Q: The target is a Clostridium acetyltransferase (GNAT) domain-containing protein: MLSHKGTEAINADRLLLRRFELSDAYDMFKNWANDSEVTKFLSWKPHSSIEVTKEILEKWGNEYNNNIYNWAIELKEIGEVIGSICIVKLDEKNYSCEIGYCTSRIYWGKGIMSESLKAVIDYLFLK

The starting nanobody, numbered sequentially, is: DVQLQASGGGSVQAGGSLRLSCVASQNIEDLDNVGWYRQVPGSQRERVALIYKDKPQYAGSVEGRFTISRDNAKNSIYLQMNNLKPEDSAVYYCRAAGDGSYWGQGTQVTVSS

Folding the sequences together gives this model.
């Protein structure tokens, strides 16, 4: 059985992985949720307005009480949320999981996803 | 749980100066990211200044006028605001982040023309 519970903050090298806050709405909307080039690889449509983003963040905020795994990816150098990483499916029996992630297009190819993934895997399976 | 208390706000005429202070309830030396944000009612909270690993950064609108600093011995974060403009009027919030994210309750700055 895994010893961690839900979304706890993870301090990585360049990144702080933390729970989403309602005040993240602008960063999320600006950086990826309104970007059709980001969302074309995903199962959801671009957010049509920041109000859609705020509603989603309110929903996620309520879900943290149920120990979900859903992190904002904050780039510490600029203090902005530039993406998200979450657990879509967790199989504790086989020590495996499915990861969903999304980052701002300007950070693609810069190792952000790899750093985030390593941090989450270490949190889930290494303590 | 880290609690942050912001103070030093007030009313000042354009061109004036204010120094904001933020005192943490416990040691924040290991928190890599400290900063000041501001919000005008009805608008989004915006970043004003931050220090990350001892390197300060500023929003373009305040660069050259504002200076962020921290004093780890006093568990404090400061914002020196010079040459204030009416558009700097807002509630200012301090933040400290590292293994979590902690916000102060805000202090009002009002700059009259």
């Amino acid at each position: 059985m895994l010893s961690h519970k839900g979304t706890e903050a993870i301090n990585a090298d360049r990144l702080l992985l933390r729970r989403f806050e309602l005040s993240d709405a602008y960063d999320m909307f600006k950086n990826w949720a309104n970007d059709s080039e980001v969302t074309k690889f995903l199962s959801w449509k671009p957010h049509s307005s920041i109000e859609v983003t705020k509603e989603i963040l309110e929903k996620w905020g309520n879900e943290y009480n149920n120990n979900i795994y859903n992190w904002a990816i904050e780039l510490k150098e600029i203090g902005e949320v530039i993406g998200s990483i979450c657990i879509v499916k967790l199989d504790e029996k086989n020590y495996s999981c499915e990861i969903g992630y999304c980052t701002s297009r300007i950070y693609w190819g810069k190792g952000i996803m790899s750093e985030s993934l390593k941090a989450v895997i270490d949190y889930l399976f290494l303590k | 749980d880290v609690q942050l208390q912001a103070s030093g706000g007030g009313s000042v005429q354009a061109g004036g100066s204010l120094r904001l202070s933020c005192v943490a309830s416990q040691n924040i030396e290991d928190l890599d990211n400290v900063g000041w944000y501001r919000q005008v009612p009805g608008s989004q909270r915006e970043r004003v200044a931050l220090i990350y690993k001892d390197k300060p950064q500023y929003a373009g609108s305040v660069e050259g006028r504002f200076t962020i600093s921290r004093d780890n011995a006093k568990n404090s974060i400061y914002l020196q605001m010079n040459n204030l403009k009416p558009e700097d009027s807002a509630v200012y919030y301090c933040r400290a982040a590292g293994d979590g994210s902690y916000w102060g309750q805000g202090t009002q700055v009002t700059v009259s023309s």

A: Every structure and binding effect here comes from computation, not experiment.

Q: Round one makes N33R in CDR1 and G100K in CDR3. Binder N33 hydrogen-bonds to the target's K76 backbone, and G100 grazes target A9 and L16. Summarise the binding consequence.

A: Reduced predicted binding, with no reliable pose. Added positive charge near target K76 may be unwelcome. The starting design remains the incumbent.

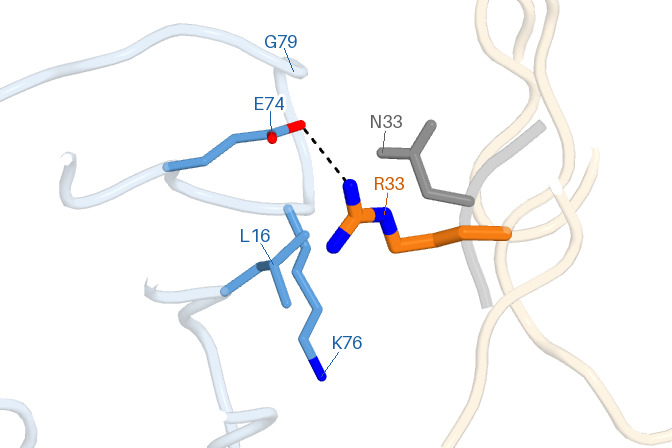
N33R near target L16, E74 and K76, with the old side chain gray, the new one orange and target residues blue. These views use one predicted model apiece and draw its polar contacts as dashes; the text goes by what most predictions agree on, which may be fewer bonds.

Q: Next come Y52S and R95G. In CDR2, Y52 rests against target K76 and E77 and hydrogen-bonds to the D13 backbone. In CDR3, R95 forms a salt bridge with target E74, near the like-charged R18. Does affinity go up or down?

A: Down, by prediction, and the pose becomes uncertain. Removing both a ring and a charge partner probably leaves too little to grip with. Neither swap stays.

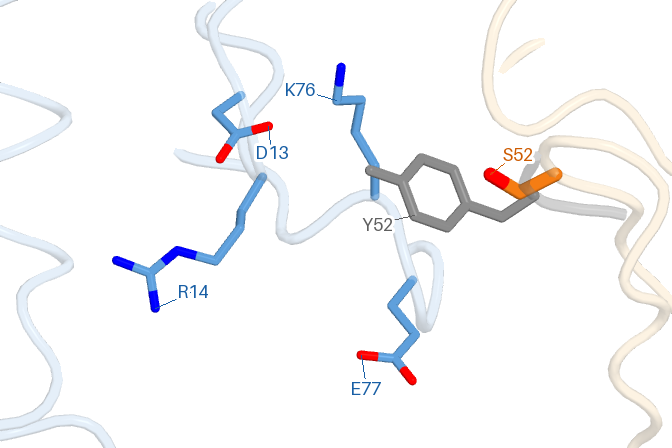
Y52S overlaid on the earlier pose, near target D13, K76 and E77.

Q: Tell me whether Y52F with A97I affects binding. Y52 has those same contacts, while A97 in CDR3 just brushes target L16.

A: It seems to: predicted binding improves, making this the incumbent. F52 gives up the D13 hydrogen bond but still covers K76 and E77, and I97 reaches both L16 and K76. Binder D32 gains a hydrogen bond to target N11, while Q57 loses one to the E77 backbone. Extra nonpolar contact plausibly outweighs the losses, though neither swap can take sole credit.

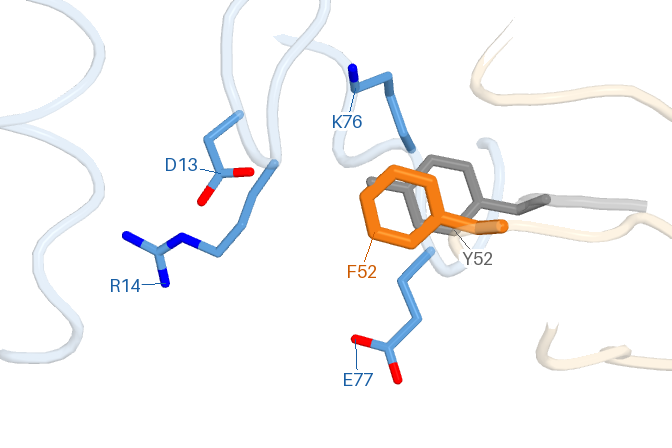
Y52F beside target D13, K76 and E77.

Q: What would you expect from L50M and F52L? These CDR2 residues lie against target I78 and the K76–E77 pair, respectively.

A: Probably much weaker binding, so both are dropped. No convincing pose emerges. Both replacements are hydrophobic, suggesting that shape matters here too.

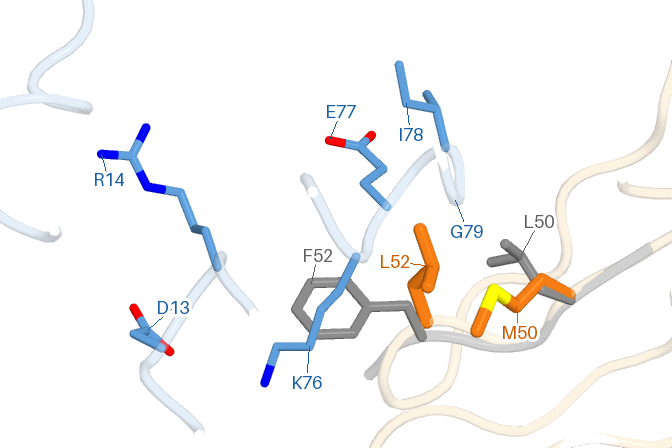
F52L and L50M overlaid on the earlier pose, near target K76, E77 and I78.

Q: What's the outcome of F52W, G100A and S101G? F52 covers target K76 and E77, while in CDR3, G100 skims target A9 and S101 skims L16.

A: No meaningful predicted shift, and the incumbent stands. W52 extends to target R14, and the CDR3 contacts stay faint. Binder N33 settles against K76, but D32 loses its bond to N11, so gains and losses may cancel.

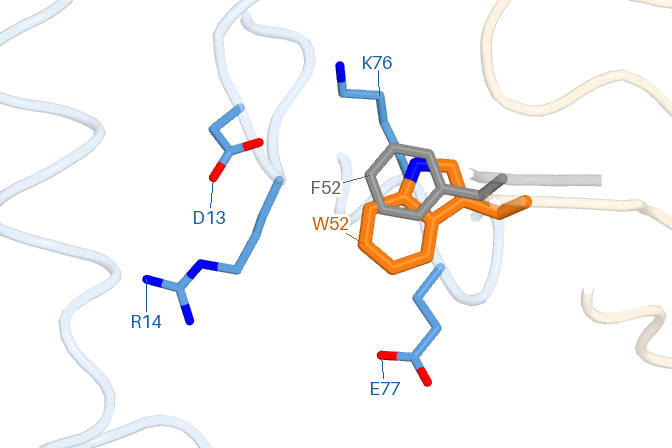
F52W beside target R14, K76 and E77.

Q: Summarise the effect of E29S, N33V and S101E. E29 in CDR1 has no lasting contact, N33 bonds to the target's K76 backbone, and S101 grazes L16.

A: Enhanced predicted binding, and all three carry forward. S29 stays free, V33 leans on K76, and E101 meets L16 despite the like-charged target E21 nearby. In the framework, Q44 gains a hydrogen bond to the target's L22 backbone and R45 a salt bridge with E21. Valine may suit the lysine's hydrocarbon stem, but the framework contacts could matter as much.

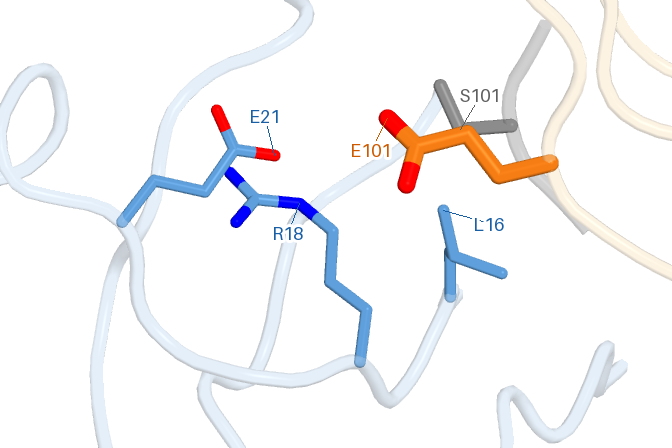
S101E near target L16, R18 and E21.

Q: Do S29E, F52W and E101P push affinity up or down? S29 is free, F52 covers target K76 and E77, and E101 touches L16 near E21.

A: Neither direction, the prediction suggests, so none is kept. E29 finds no partner, W52 again reaches R14, and P101 keeps L16 without the charge conflict. Those contacts don't explain the lack of gain.

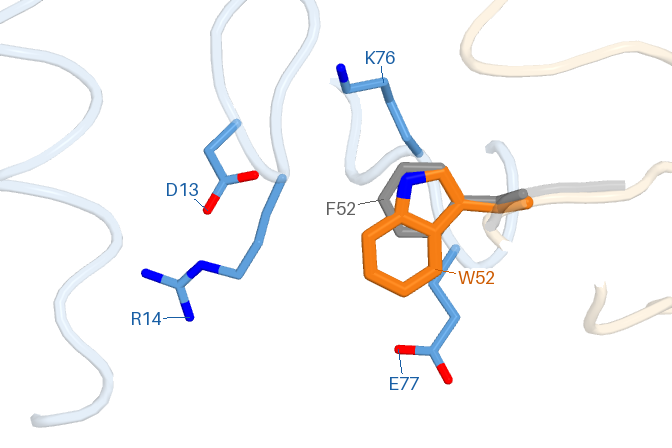
F52W with target R14, K76 and E77.

Q: Tell me whether Q57K and R95H affect binding. Q57 in CDR2 lightly touches target E77 and I78, and R95 pairs with E74.

A: They seem to: predicted binding weakens sharply, and both are discarded. The pose is unresolved. Histidine, shorter and mostly neutral, probably cannot replace the salt bridge, although K57 may contribute.

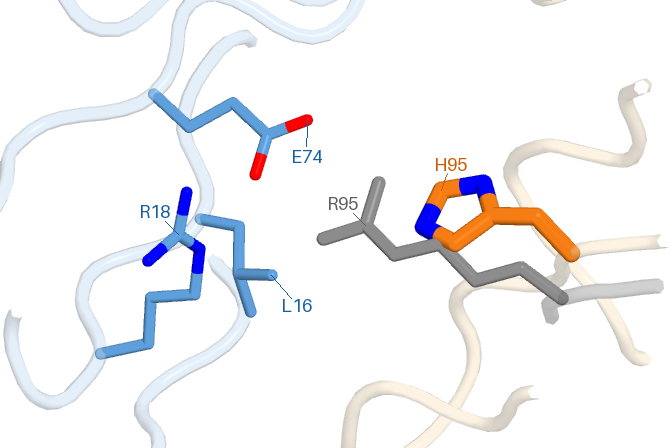
R95H near target L16, R18 and E74.

Q: What would you expect G98L and G100S in CDR3 to do? The G98 backbone hydrogen-bonds to target N11, and G100 now has no stable contact.

A: Probably strengthen binding, and this becomes the incumbent. L98 keeps the backbone bond and S100 brushes A9, while binder E101 leaves L16 and nears the like-charged E74. The contacts offer little explanation, but replacing glycines may steady the loop.

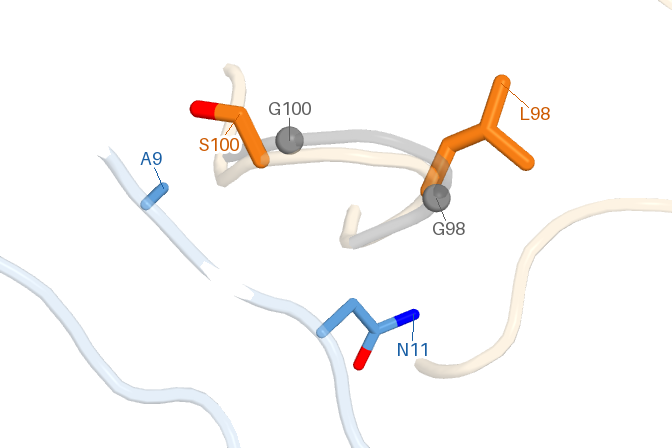
G98L and G100S near target A9 and N11.

Q: What's the outcome of K55I and P56A, at CDR2 positions with no consistent target contact?

A: No meaningful predicted shift, so the incumbent stays. Neither new residue engages the target. Framework R47 loses its salt bridge with target D27 and its hydrogen bond to the G79 backbone, but also escapes the like-charged K30, perhaps compensating.

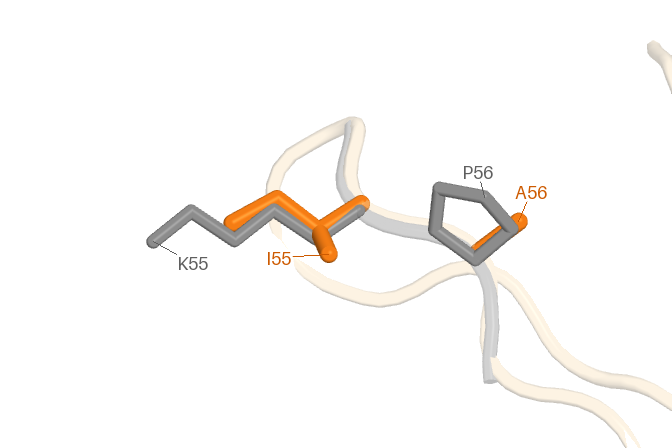
K55I and P56A, with no target residue close enough to draw.

Q: Summarise the consequence of L50V and D99S. L50 sits against target I78, and D99 in CDR3 grazes A9 and N11.

A: Greatly reduced predicted binding, and both are dropped. V50 loses I78, S99 brushes E21 instead, and framework Q44 comes away from target S23. Valine may be too short, and the binder appears to shift.

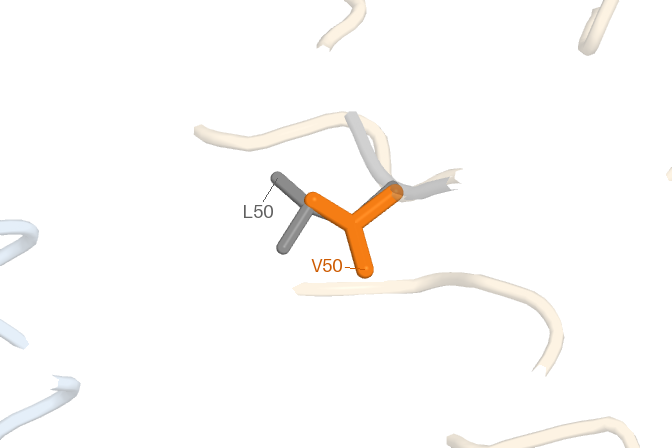
L50V with the old binder overlaid on the new pose, and no target residue close enough to draw.

Q: Which way do D32N, L50F and I97F push affinity? D32 in CDR1 hydrogen-bonds to target N11 and forms a salt bridge with K76. L50 meets I78, and I97 meets L16 and K76.

A: Far down, by prediction, with no dependable pose. Asparagine removes the charge that complements K76, and the rings may crowd sites fitted to aliphatic side chains. The incumbent stands.

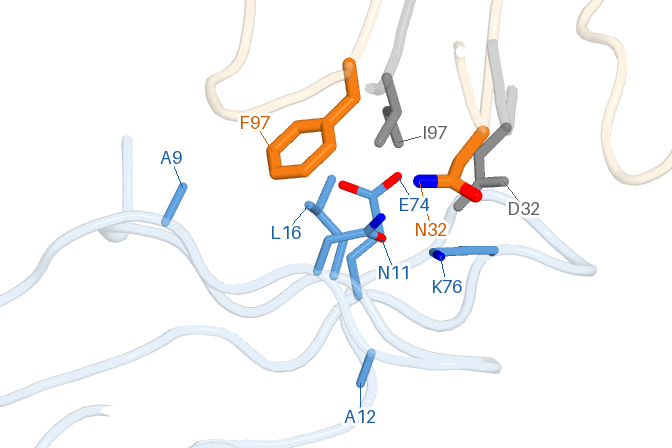
I97F and D32N near target N11, L16 and K76.

Q: Tell me whether F52R, K53L and R95K affect binding. F52 covers target K76 and E77, K53 in CDR2 forms a salt bridge with D13, and R95 pairs with E74.

A: They seem to: predicted binding falls steeply, and none stays. No clear pose forms. Losing the ring and the D13 pairing could suffice, so whether lysine can serve at 95 remains open.

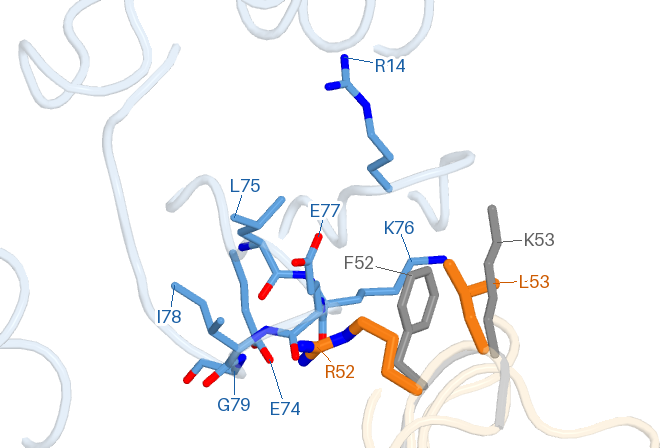
F52R and K53L overlaid on the earlier pose, near target R14, K76 and E77.

Q: What would you expect from D32L, L98M and D99E? D32 engages target N11 and K76, the L98 backbone bonds to N11, and D99 skims A9 and N11.

A: Probably far weaker binding, so the incumbent remains. The pose is uncertain. Leucine can make neither of D32's polar interactions, making it a likelier cause than the two conservative swaps.

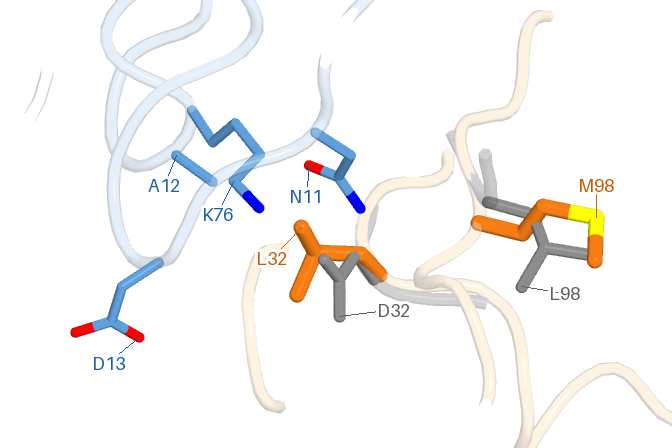
D32L and L98M overlaid on the earlier pose, near target N11 and K76.

Q: What's the outcome of V33K and Q57F? V33 leans on target K76, and Q57 brushes E77 and I78.

A: A large predicted reduction, without a trustworthy pose, and both go. As in round one, a positive residue at 33 may be repelled by K76, though F57's bulk could also interfere.

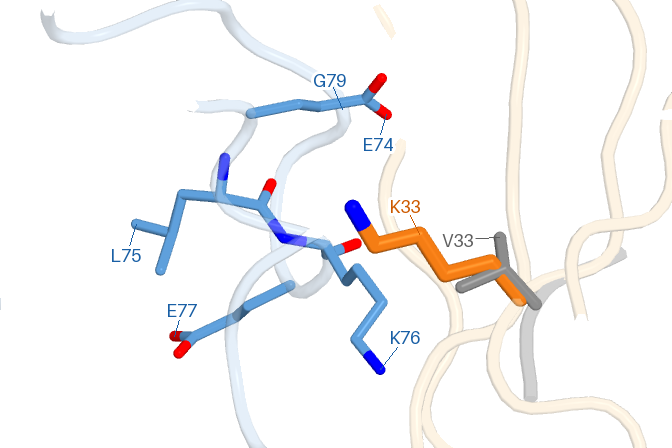
V33K overlaid on the earlier pose, near target E74, K76 and E77.

Q: Summarise the effect of L50F and F52I. L50 contacts target I78, and F52 contacts K76 and E77.

A: Greatly reduced predicted binding, so neither is kept. No settled pose appears. Moving the ring from 52 to 50 preserves hydrophobicity but presumably spoils the fit.

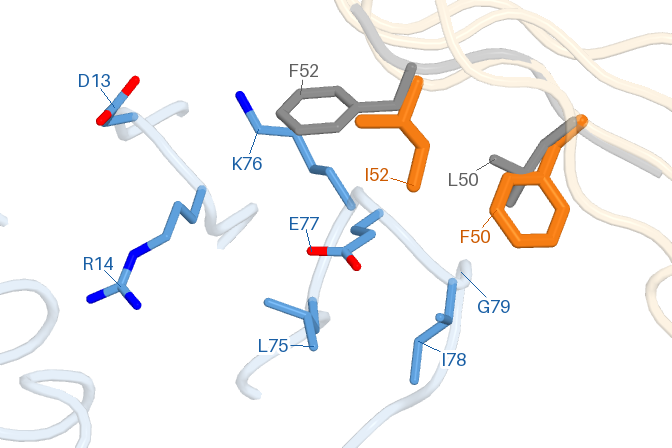
F52I and L50F overlaid on the earlier pose, near target K76, E77 and I78.

Q: Do V33Q, L50Y and E101D push affinity up or down? V33 touches target K76, L50 touches I78, and E101 lies near E21 and E74.

A: Sharply down in the prediction, so the incumbent holds. Q33 hydrogen-bonds to the K76 backbone, Y50 lies along E77, I78 and G79 and bonds to their backbone, and D101 touches L16, still near E21. However, binder D32 loses its bond to N11, and R47 its salt bridge with target E80, along with its closeness to K30. The new bonds may come at the expense of the wider fit.

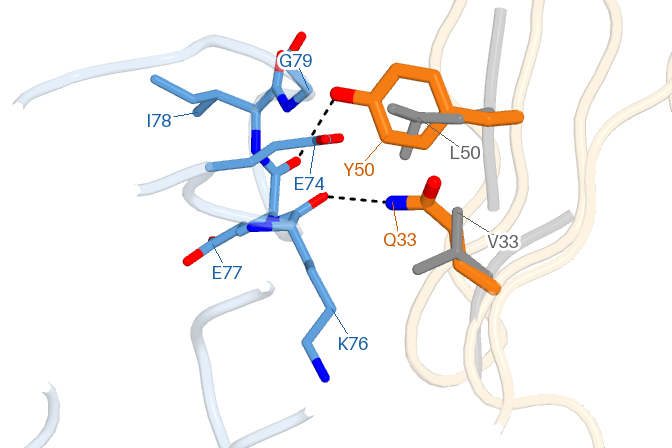
L50Y and V33Q beside target K76, E77, I78 and G79.

Q: Which design is best overall?

A: The round nine design, carrying E29S, N33V, Y52F, A97I, G98L, G100S and S101E. It is predicted to bind far better than the start, with moderate confidence in its interface: DVQLQASGGGSVQAGGSLRLSCVASQNISDLDVVGWYRQVPGSQRERVALIFKDKPQYAGSVEGRFTISRDNAKNSIYLQMNNLKPEDSAVYYCRAILDSEYWGQGTQVTVSS

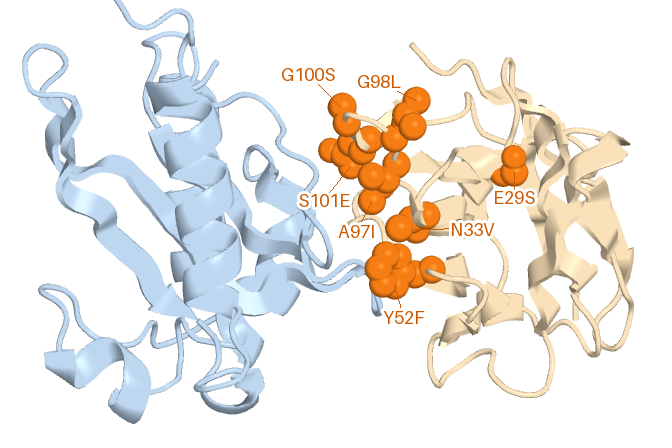
The final complex, with the target pale blue, the binder pale orange and side chains changed from the start as orange spheres.

Q: What does this target want from a binder?

A: The predictions favor close nonpolar contact around the target's K76–I78 loop: valine at binder position 33, leucine at 50, an aromatic ring at 52, and isoleucine at 97, which also reaches L16. Around these, they favor complementary charges, with binder D32 facing K76, K53 facing D13, R95 facing E74, and framework R47 facing D27 and E80. Hydrogen bonds from binder D32 and the L98 backbone hold target N11, while framework Q44 and R45 meet target L22 and S23. Nonglycine residues at 98 and 100 may help, and 29, 55, 56 and 101 look more tolerant.

They disfavor positive charge at 33, neutralising D32, replacing L50 or R95, and removing the ring at 52. Every round combines swaps, so these individual preferences remain inferences.